# Designing a minibinder against a YbjN domain

The surface this binder covers is mostly a sheet of beta strands, where aromatic and small side chains lie among charged ones, bordered by loops. It belongs to a YbjN domain-containing protein from Rhodobacterales. The binder, a three-helix miniprotein of 63 residues, lays its first helix across the sheet.

Target sequence: MSKLSVRKLNTGGETMFSKTIATAVAFSALMATGAQAENLRASNPEGFLDVFFEAGYPAQLTEDAVGDPLIEFRLRGETEAMFFYDCENNKDCLSLQLYSGYMLDKAPSLRKINEWNSGDRRFTRAYLSEDGAARIEMDIATGADGISRRDFEDLLELWVDRLAEYEEFIGW

Starting binder: MRSRSERWFLLDLIFAAAERKGIDSSRVRELRRAFRASDDDDDDAFEAIYRRAMEIAREEASR

Modelled complex:
């Protein structure tokens, strides 16, 4: 009597019972975790959306102006973007580019941009567009084997930090 | 409602994508000027500029 009650309570878990609904318990037992299914590839743009959402950045998959995949996401009340590159017929892409750009009333100098690039801020590249917009990019290869979800999560977190730093640096 | 800076960014995504395909910058410059001339709260002007920029980029991509 008490042993059964203790066992039910002692599992403390959401362990379901295997009476006439043993199928549900069996399915739970078959759901042993496998980590390798989570490599992310630019050839599967949809696979990135859950990473953005779980990081707290609502995201949607759309197309850029030339028909390649594009992810738009929300960050600190603004829209940000990730391009897909090295595509064939607007699909089967091999690489990503996290991208942002800022048009200030007065464009930063080339010397200011060079200070960014020559500093300790690895993994980004900054430049001025033809019309003086301050752009910043992070290129990510996924290639044939993809990138692990954890490695992409780390790069996305770094990117978000770099955007905040860049905004302060240029006076946004 | 999008801010002016966010509207500019959405246009810049078009320009950046088109630049990869070698778009003629003179066609894009006109739209940048039209955006700078538009009022901050003129949603119709922004939509027209955005749509026209997408049309230009799609035309260049299909050549």
């Amino acid at each position: 009597m008490s042993k059964l009650s203790v066992r039910k309570l002692n599992t403390g878990g959401e362990t379901m019972f295997s009476k006439t609904i043993a199928t549900a318990v069996a399915f739970s037992a078959l759901m042993a975790t496998g980590a390798q299914a989570e490599n992310l590839r630019a050839s599967n743009p949809e696979g990135f959306l859950d990473v953005f959402f779980e990081a707290g950045y609502p995201a949607q998959l759309t197309e850029d102006a030339v028909g390649d995949p594009l992810i738009e996401f929300r960050l600190r009340g603004e829209t940000e973007a990730m391009f897909f590159y090295d595509c064939e017929n607007n699909k089967d892409c091999l690489s990503l580019q996290l991208y942002s750009g800022y048009m200030l009333d007065k464009a930063p100098s080339l010397r200011k941009i060079n200070e960014w690039n020559s500093g300790d801020r690895r993994f980004t590249r900054a430049y001025l567009s033809e019309d003086g917009a301050a752009r910043i990019e992070m290129d990510i290869a996924t290639g044939a084997d993809g990138i692990s979800r954890r490695d992409f999560e780390d790069l996305l977190e770094l990117w978000v930090d770099r955007l905040a730093e860049y905004e302060e640096f240029i006076g946004w | 409602m999008r801010s002016r800076s966010e509207r500019w960014f959405l246009l810049d995504l078009i320009f950046a994508a088109a630049e990869r395909k070698g778009i003629d910058s003179s066609r894009v410059r006109e739209l940048r000027r039209a955006f700078r001339a538009s009022d901050d709260d003129d949603d119709d002007a922004f939509e027209a500029i955005y749509r026209r920029a997408m049309e230009i980029a799609r035309e260049e991509a299909s050549r």

All structures and binding effects described here come from computer prediction, not laboratory measurement. Each mutant is built on and compared with the current lead, initially the starting binder. Swaps are always in the binder.

## 1. W8Y/A18I

Is binding to the target lower or higher after W8Y/A18I?

Prediction: Neither; essentially the same, so the lead stands.

In helix 1, the binder's W8 rests against target G101, Y102, M103 and A133. The smaller tyrosine keeps only M103 and A133, which apparently suffices. Position 18 makes no lasting target contact as alanine or isoleucine.

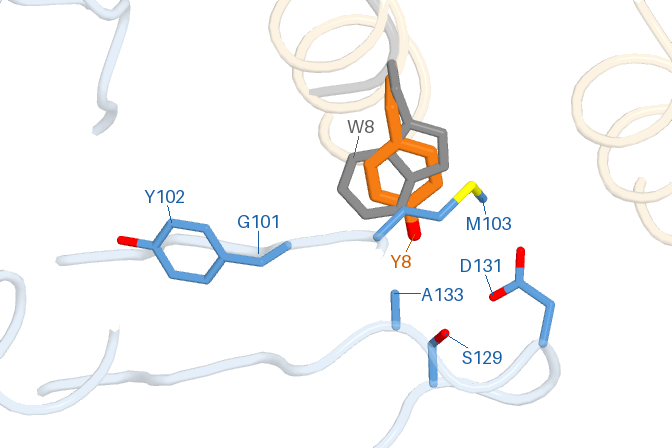
W8Y beside target G101, Y102, M103 and A133, with the old side chain gray, the new one orange and target residues blue. Here and below, any dashes link polar atoms that lie close in one sampled model; the discussion ignores those that don't recur across predictions.

## 2. L13F/M54R

With L13F/M54R, does the binder become less sticky toward the target?

Prediction: Yes, much less sticky.

The binder's L13 sits on a hydrophobic patch formed by target A81, F83 and Y99. Phenylalanine loses F83 and reaches toward E72 and T79, suggesting the ring fits poorly. In helix 3, M54 leans on target A65, whereas arginine only grazes that loop. Either swap could be responsible.

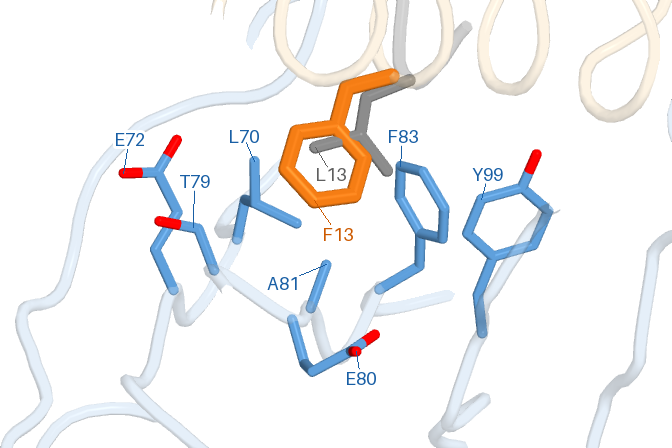
L13F among target E72, T79, A81, F83 and Y99.

## 3. A16K/R36M

What happens to binding when the binder carries A16K/R36M?

Prediction: Binding probably stays level, and neither swap is kept.

Like the alanine it replaces, binder K16 contacts target F83 and Y99, but it adds a hydrogen bond to Q97 and a salt bridge to E137. The cost of shedding water from these polar groups may offset the gain. Position 36, in helix 2, only brushes the target either way.

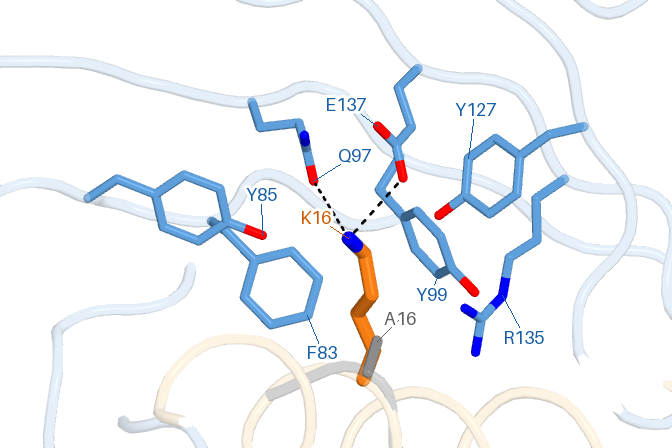
A16K with target F83, Q97, Y99 and E137.

## 4. F9M/E19K

Is binding preserved in the F9M/E19K mutant?

Prediction: No, it is reduced.

The binder's F9 spans two target strands, T79 to A81 and Y99 to G101. Flexible methionine holds only Y99 and S100. Meanwhile, E19K turns a salt bridge with target R135 into a meeting of positive charges. Both changes plausibly hurt.

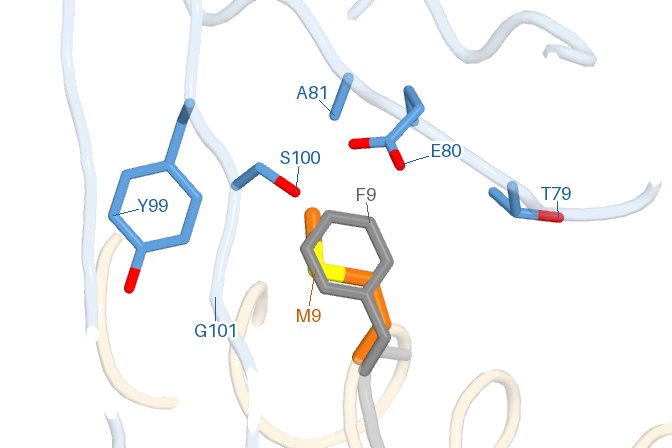
F9M beside target T79, E80, A81, Y99, S100 and G101.

## 5. E6Q/D12L

Does E6Q/D12L lower or raise binding?

Prediction: It lowers binding sharply.

Glutamine at binder position 6 still hydrogen-bonds to target T79 but lacks the charge for E6's salt bridge with R74. Leucine gives up D12's hydrogen bond to target Y99 and salt bridge to R135, making only glancing contact instead. Losing both acids probably loosens helix 1.

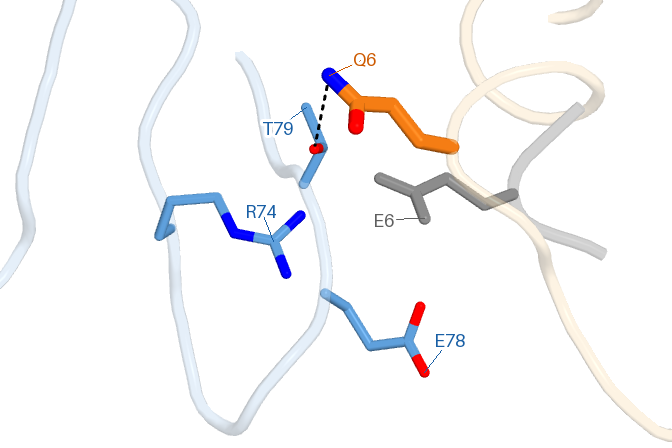
E6Q near target R74, E78 and T79.

## 6. E6Y/L13W

Does the E6Y/L13W mutant stick less well to the target?

Prediction: Yes, far less well.

Binder Y6 hydrogen-bonds to target E72, but the R74 salt bridge is gone. W13 keeps leucine's partners and spreads onto target L70, E72 and T79, while binder A16 loses F83. Despite its wider reach, the bulky ring may keep the helix from seating properly.

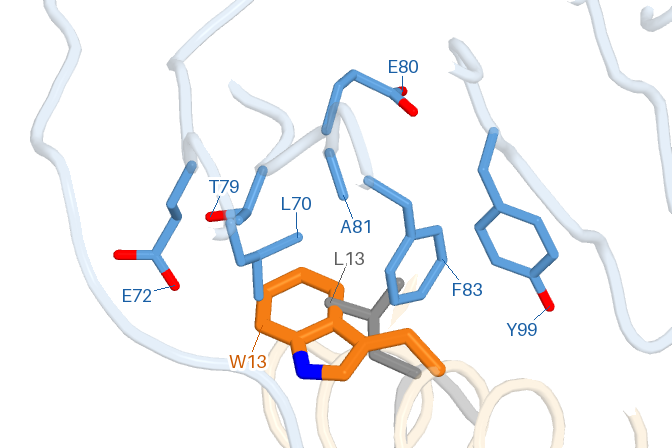
L13W among target L70, E72, T79, A81, F83 and Y99.

## 7. R20K/D42S

What happens to binding with R20K/D42S?

Prediction: Binding probably improves, and this mutant becomes the current lead.

Near the end of helix 1, R20 lies against target Y85. Lysine instead hydrogen-bonds to Y127 and forms a salt bridge with E137, despite the like charge of target R125 nearby. The binder's neighboring K21 gains a salt bridge to target D64 and a hydrogen bond to the F84 backbone. Loop position 42 has no lasting target contact before or after, so this polar network is the likelier explanation, though neither swap is tested alone.

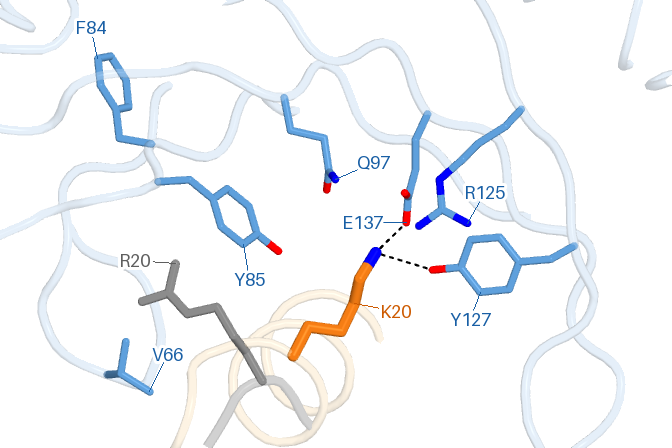
R20K with target Y85, R125, Y127 and E137.

## 8. E6R/R58V

Does binding survive E6R/R58V, added to the new lead?

Prediction: It is greatly reduced.

Binder R6 keeps contact with target T79 but faces R74 with a like charge, where glutamate had an attraction. In helix 3, valine forfeits R58's salt bridge to target E63 and hydrogen bonds to the D64 and A65 backbone. Polar links are lost at two separate sites, and either loss could matter.

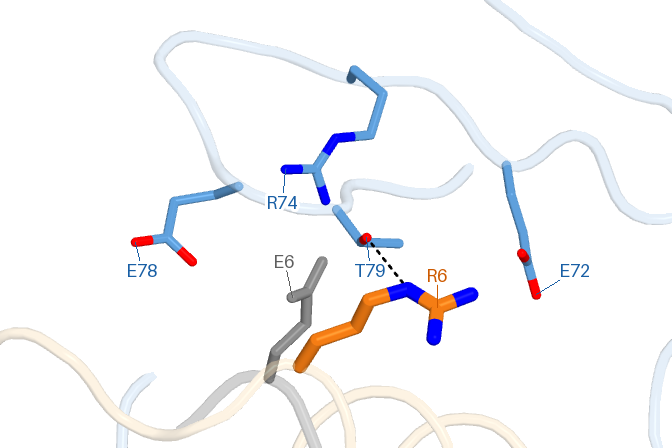
E6R near target R74, E78 and T79.

## 9. D12E/I14A

Is binding lower or higher after D12E/I14A?

Prediction: Much lower.

Binder E12 keeps aspartate's hydrogen bond to target Y99 and salt bridge to R135, while alanine all but loses I14's contact with target A65. These modest changes do not explain so large a drop. The longer acid may be strained, or isoleucine may help support the binder's fold.

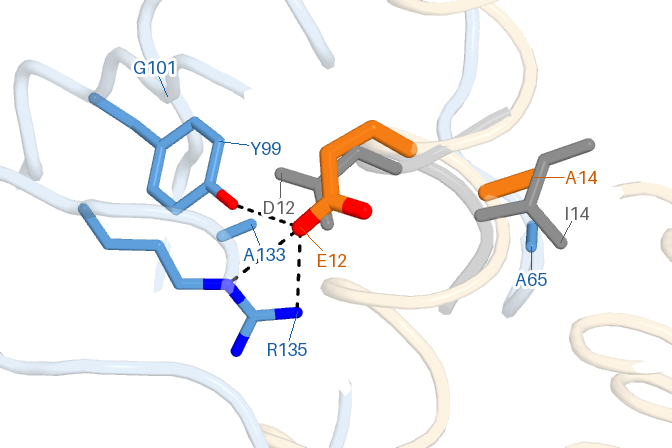
D12E and I14A with target A65, Y99 and R135.

## 10. F9M/L13Y

With F9M/L13Y, does the binder become less sticky?

Prediction: Yes, less sticky.

Methionine merely skims the strands that binder F9 covers. Y13 retains target A81, F83 and Y99 and adds a hydrogen bond to the T79 backbone, but binder A16 loses F83 and K20 loses Y127. The new bond apparently cannot compensate for a poorer fit along the helix.

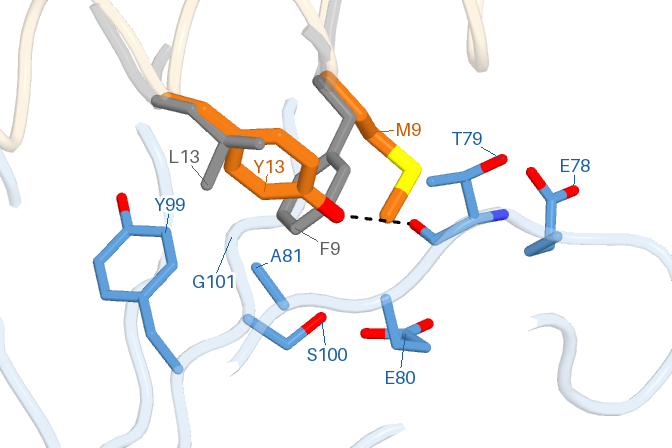
L13Y and F9M beside target T79, E80, A81, Y99 and G101.

## 11. D12L/K21R

How does binding respond to D12L/K21R?

Prediction: It probably deteriorates.

Binder L12 trades the polar bonds to target Y99 and R135 for contact with G101, M103 and A133, while binder W8 loses much of its hold there. R21 keeps target V66 and D68 but drops lysine's links to D64, F84 and Y85. The same charge evidently does not guarantee the same network.

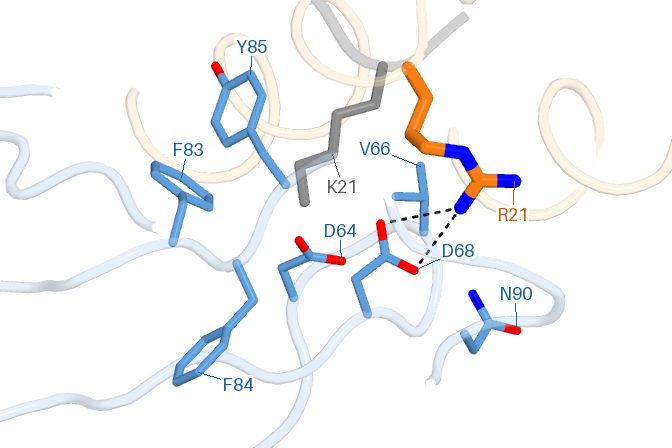
K21R among target D64, V66, D68, F84 and Y85.

## 12. W8R/F9R

Is binding preserved with W8R/F9R?

Prediction: No, it falls steeply.

Both arginines find acids: binder R8 pairs with target D105, and R9 with E78 and E80. However, the broad aromatic contact with the sheet disappears, as does binder D12's hydrogen bond to Y99. Exposed salt bridges seem a poor substitute for buried rings.

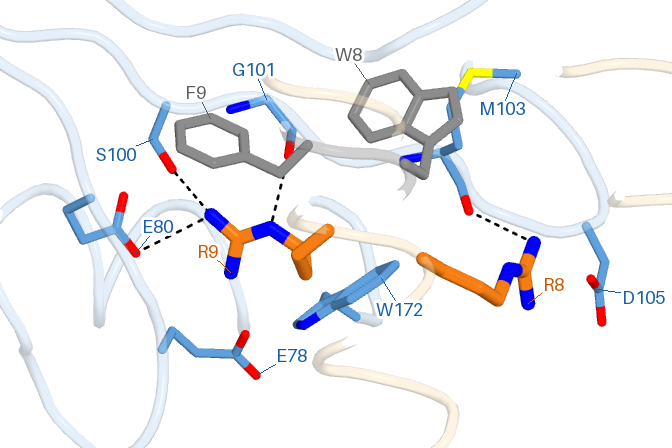
F9R and W8R with target E78, E80, G101, M103 and D105.

## 13. S3I/A17L

Does binding go down or up with S3I/A17L?

Prediction: Down, by a wide margin.

In the binder's opening loop, S3 hardly meets the target, whereas I3 lies along target M103 to D105. Leucine extends A17's contact with target D64 to A65, V66 and F83. Yet binder S5, E6 and I14 lose packing against W172, T79 and A65, respectively. The added bulk may displace helix 1.

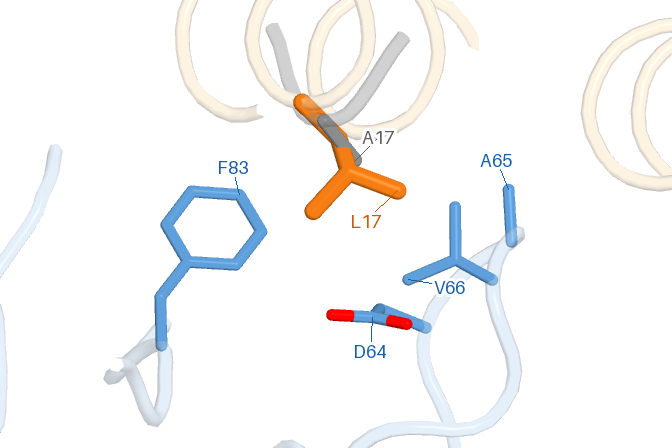
A17L against target D64, A65, V66 and F83.

## 14. F9M/D12W

Is the binder less sticky with F9M/D12W?

Prediction: Yes, far less.

Binder M9 makes only faint contact with target T79 and G101. W12 touches M103 and abandons aspartate's bonds to Y99 and R135. Helix 1 thus loses neighboring hydrophobic and polar holds, which likely explains the drop.

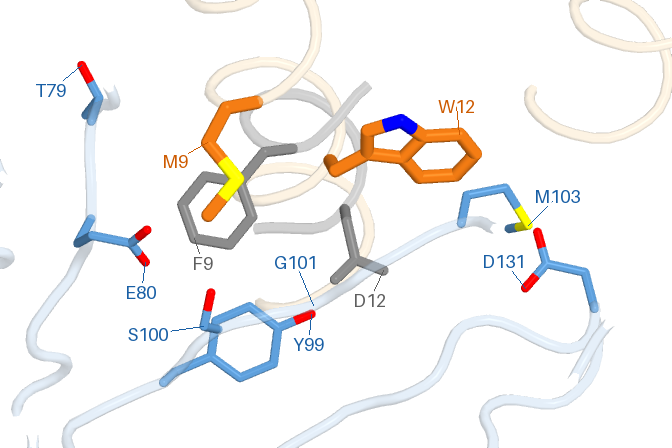
F9M and D12W with target T79, Y99, G101 and M103.

## 15. W8H/R32I

What happens to binding when the binder carries W8H/R32I?

Prediction: Binding probably stays level, and the lead is unchanged.

Histidine loses all of W8's steady target contacts. In helix 2, I32 makes none either, but it removes a positive charge near target R135. A loss and a gain may cancel, or neither position may matter much.

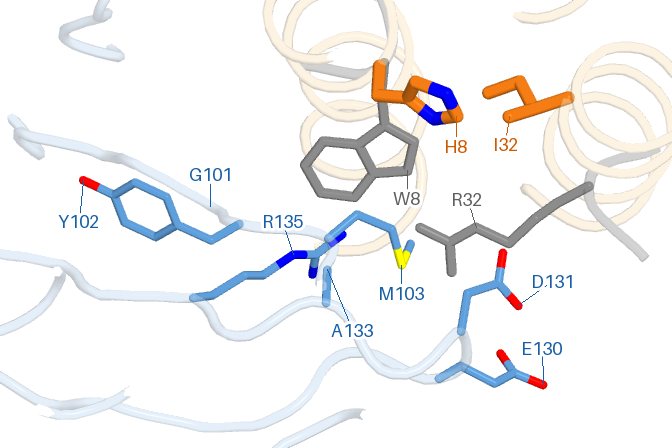
W8H and R32I near target G101, Y102, M103, A133 and R135.

## 16. A16V/R32I

Is binding preserved in the A16V/R32I mutant?

Prediction: Preserved and improved, making this the current lead.

Binder V16 meets the same target residues as alanine, F83 and Y99, and probably fills the space beside them better. I32 again removes the like charge near R135. Binder K20 regains Y85 but loses its E137 salt bridge. The contrast with mutant 15 hints at valine, although W8H could have masked a benefit from R32I there.

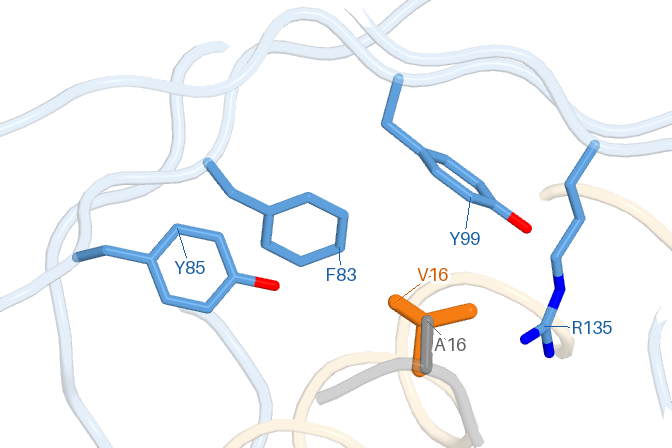
A16V with target F83, Y85, Y99 and R135.

## The final design

The best design overall carries A16V/R20K/R32I/D42S. It is predicted to bind far better than the starting binder, with a confidently modelled interface.

Final binder: MRSRSERWFLLDLIFVAAEKKGIDSSRVRELIRAFRASDDDSDDAFEAIYRRAMEIAREEASR

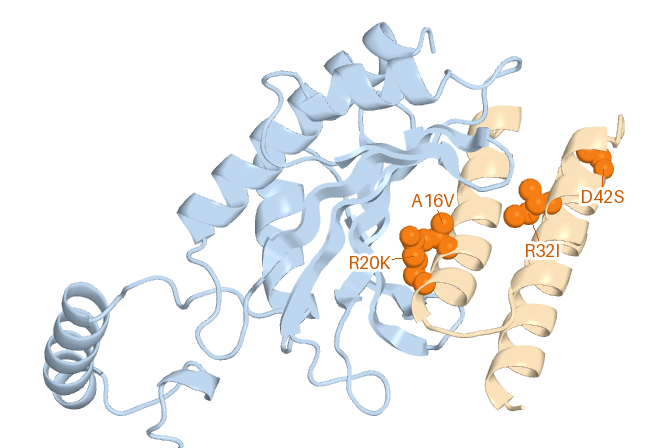
The final complex, with the target pale blue, the binder pale orange and side chains that differ from the start as orange spheres.

## What this target wants

The predictions favor an interface carried by helix 1, though paired swaps leave individual contributions uncertain. Its hydrophobic center is F9 across the strands, L13 on target A81, F83 and Y99, and V16 beside F83 and Y99. Mutants with methionine or arginine at 9, or an aromatic ring at 13, all fare worse.

Around that center, the predictions favor matched charges: binder E6 for target R74, the short D12 for Y99 and R135, and E19 for R135. Lysines suit positions 20 and 21, reaching target Y127 and the D64/D68 pair, respectively. Binder I14 and M54 cover target A65 and seem worth retaining, as does R58. Position 8 is more forgiving, tolerating tyrosine or histidine in the pairs tried.

The predictions argue against positive charges facing target R74 or R135, against extra bulk at binder positions 3 and 17 together, and against trading the central hydrophobic contact for salt bridges.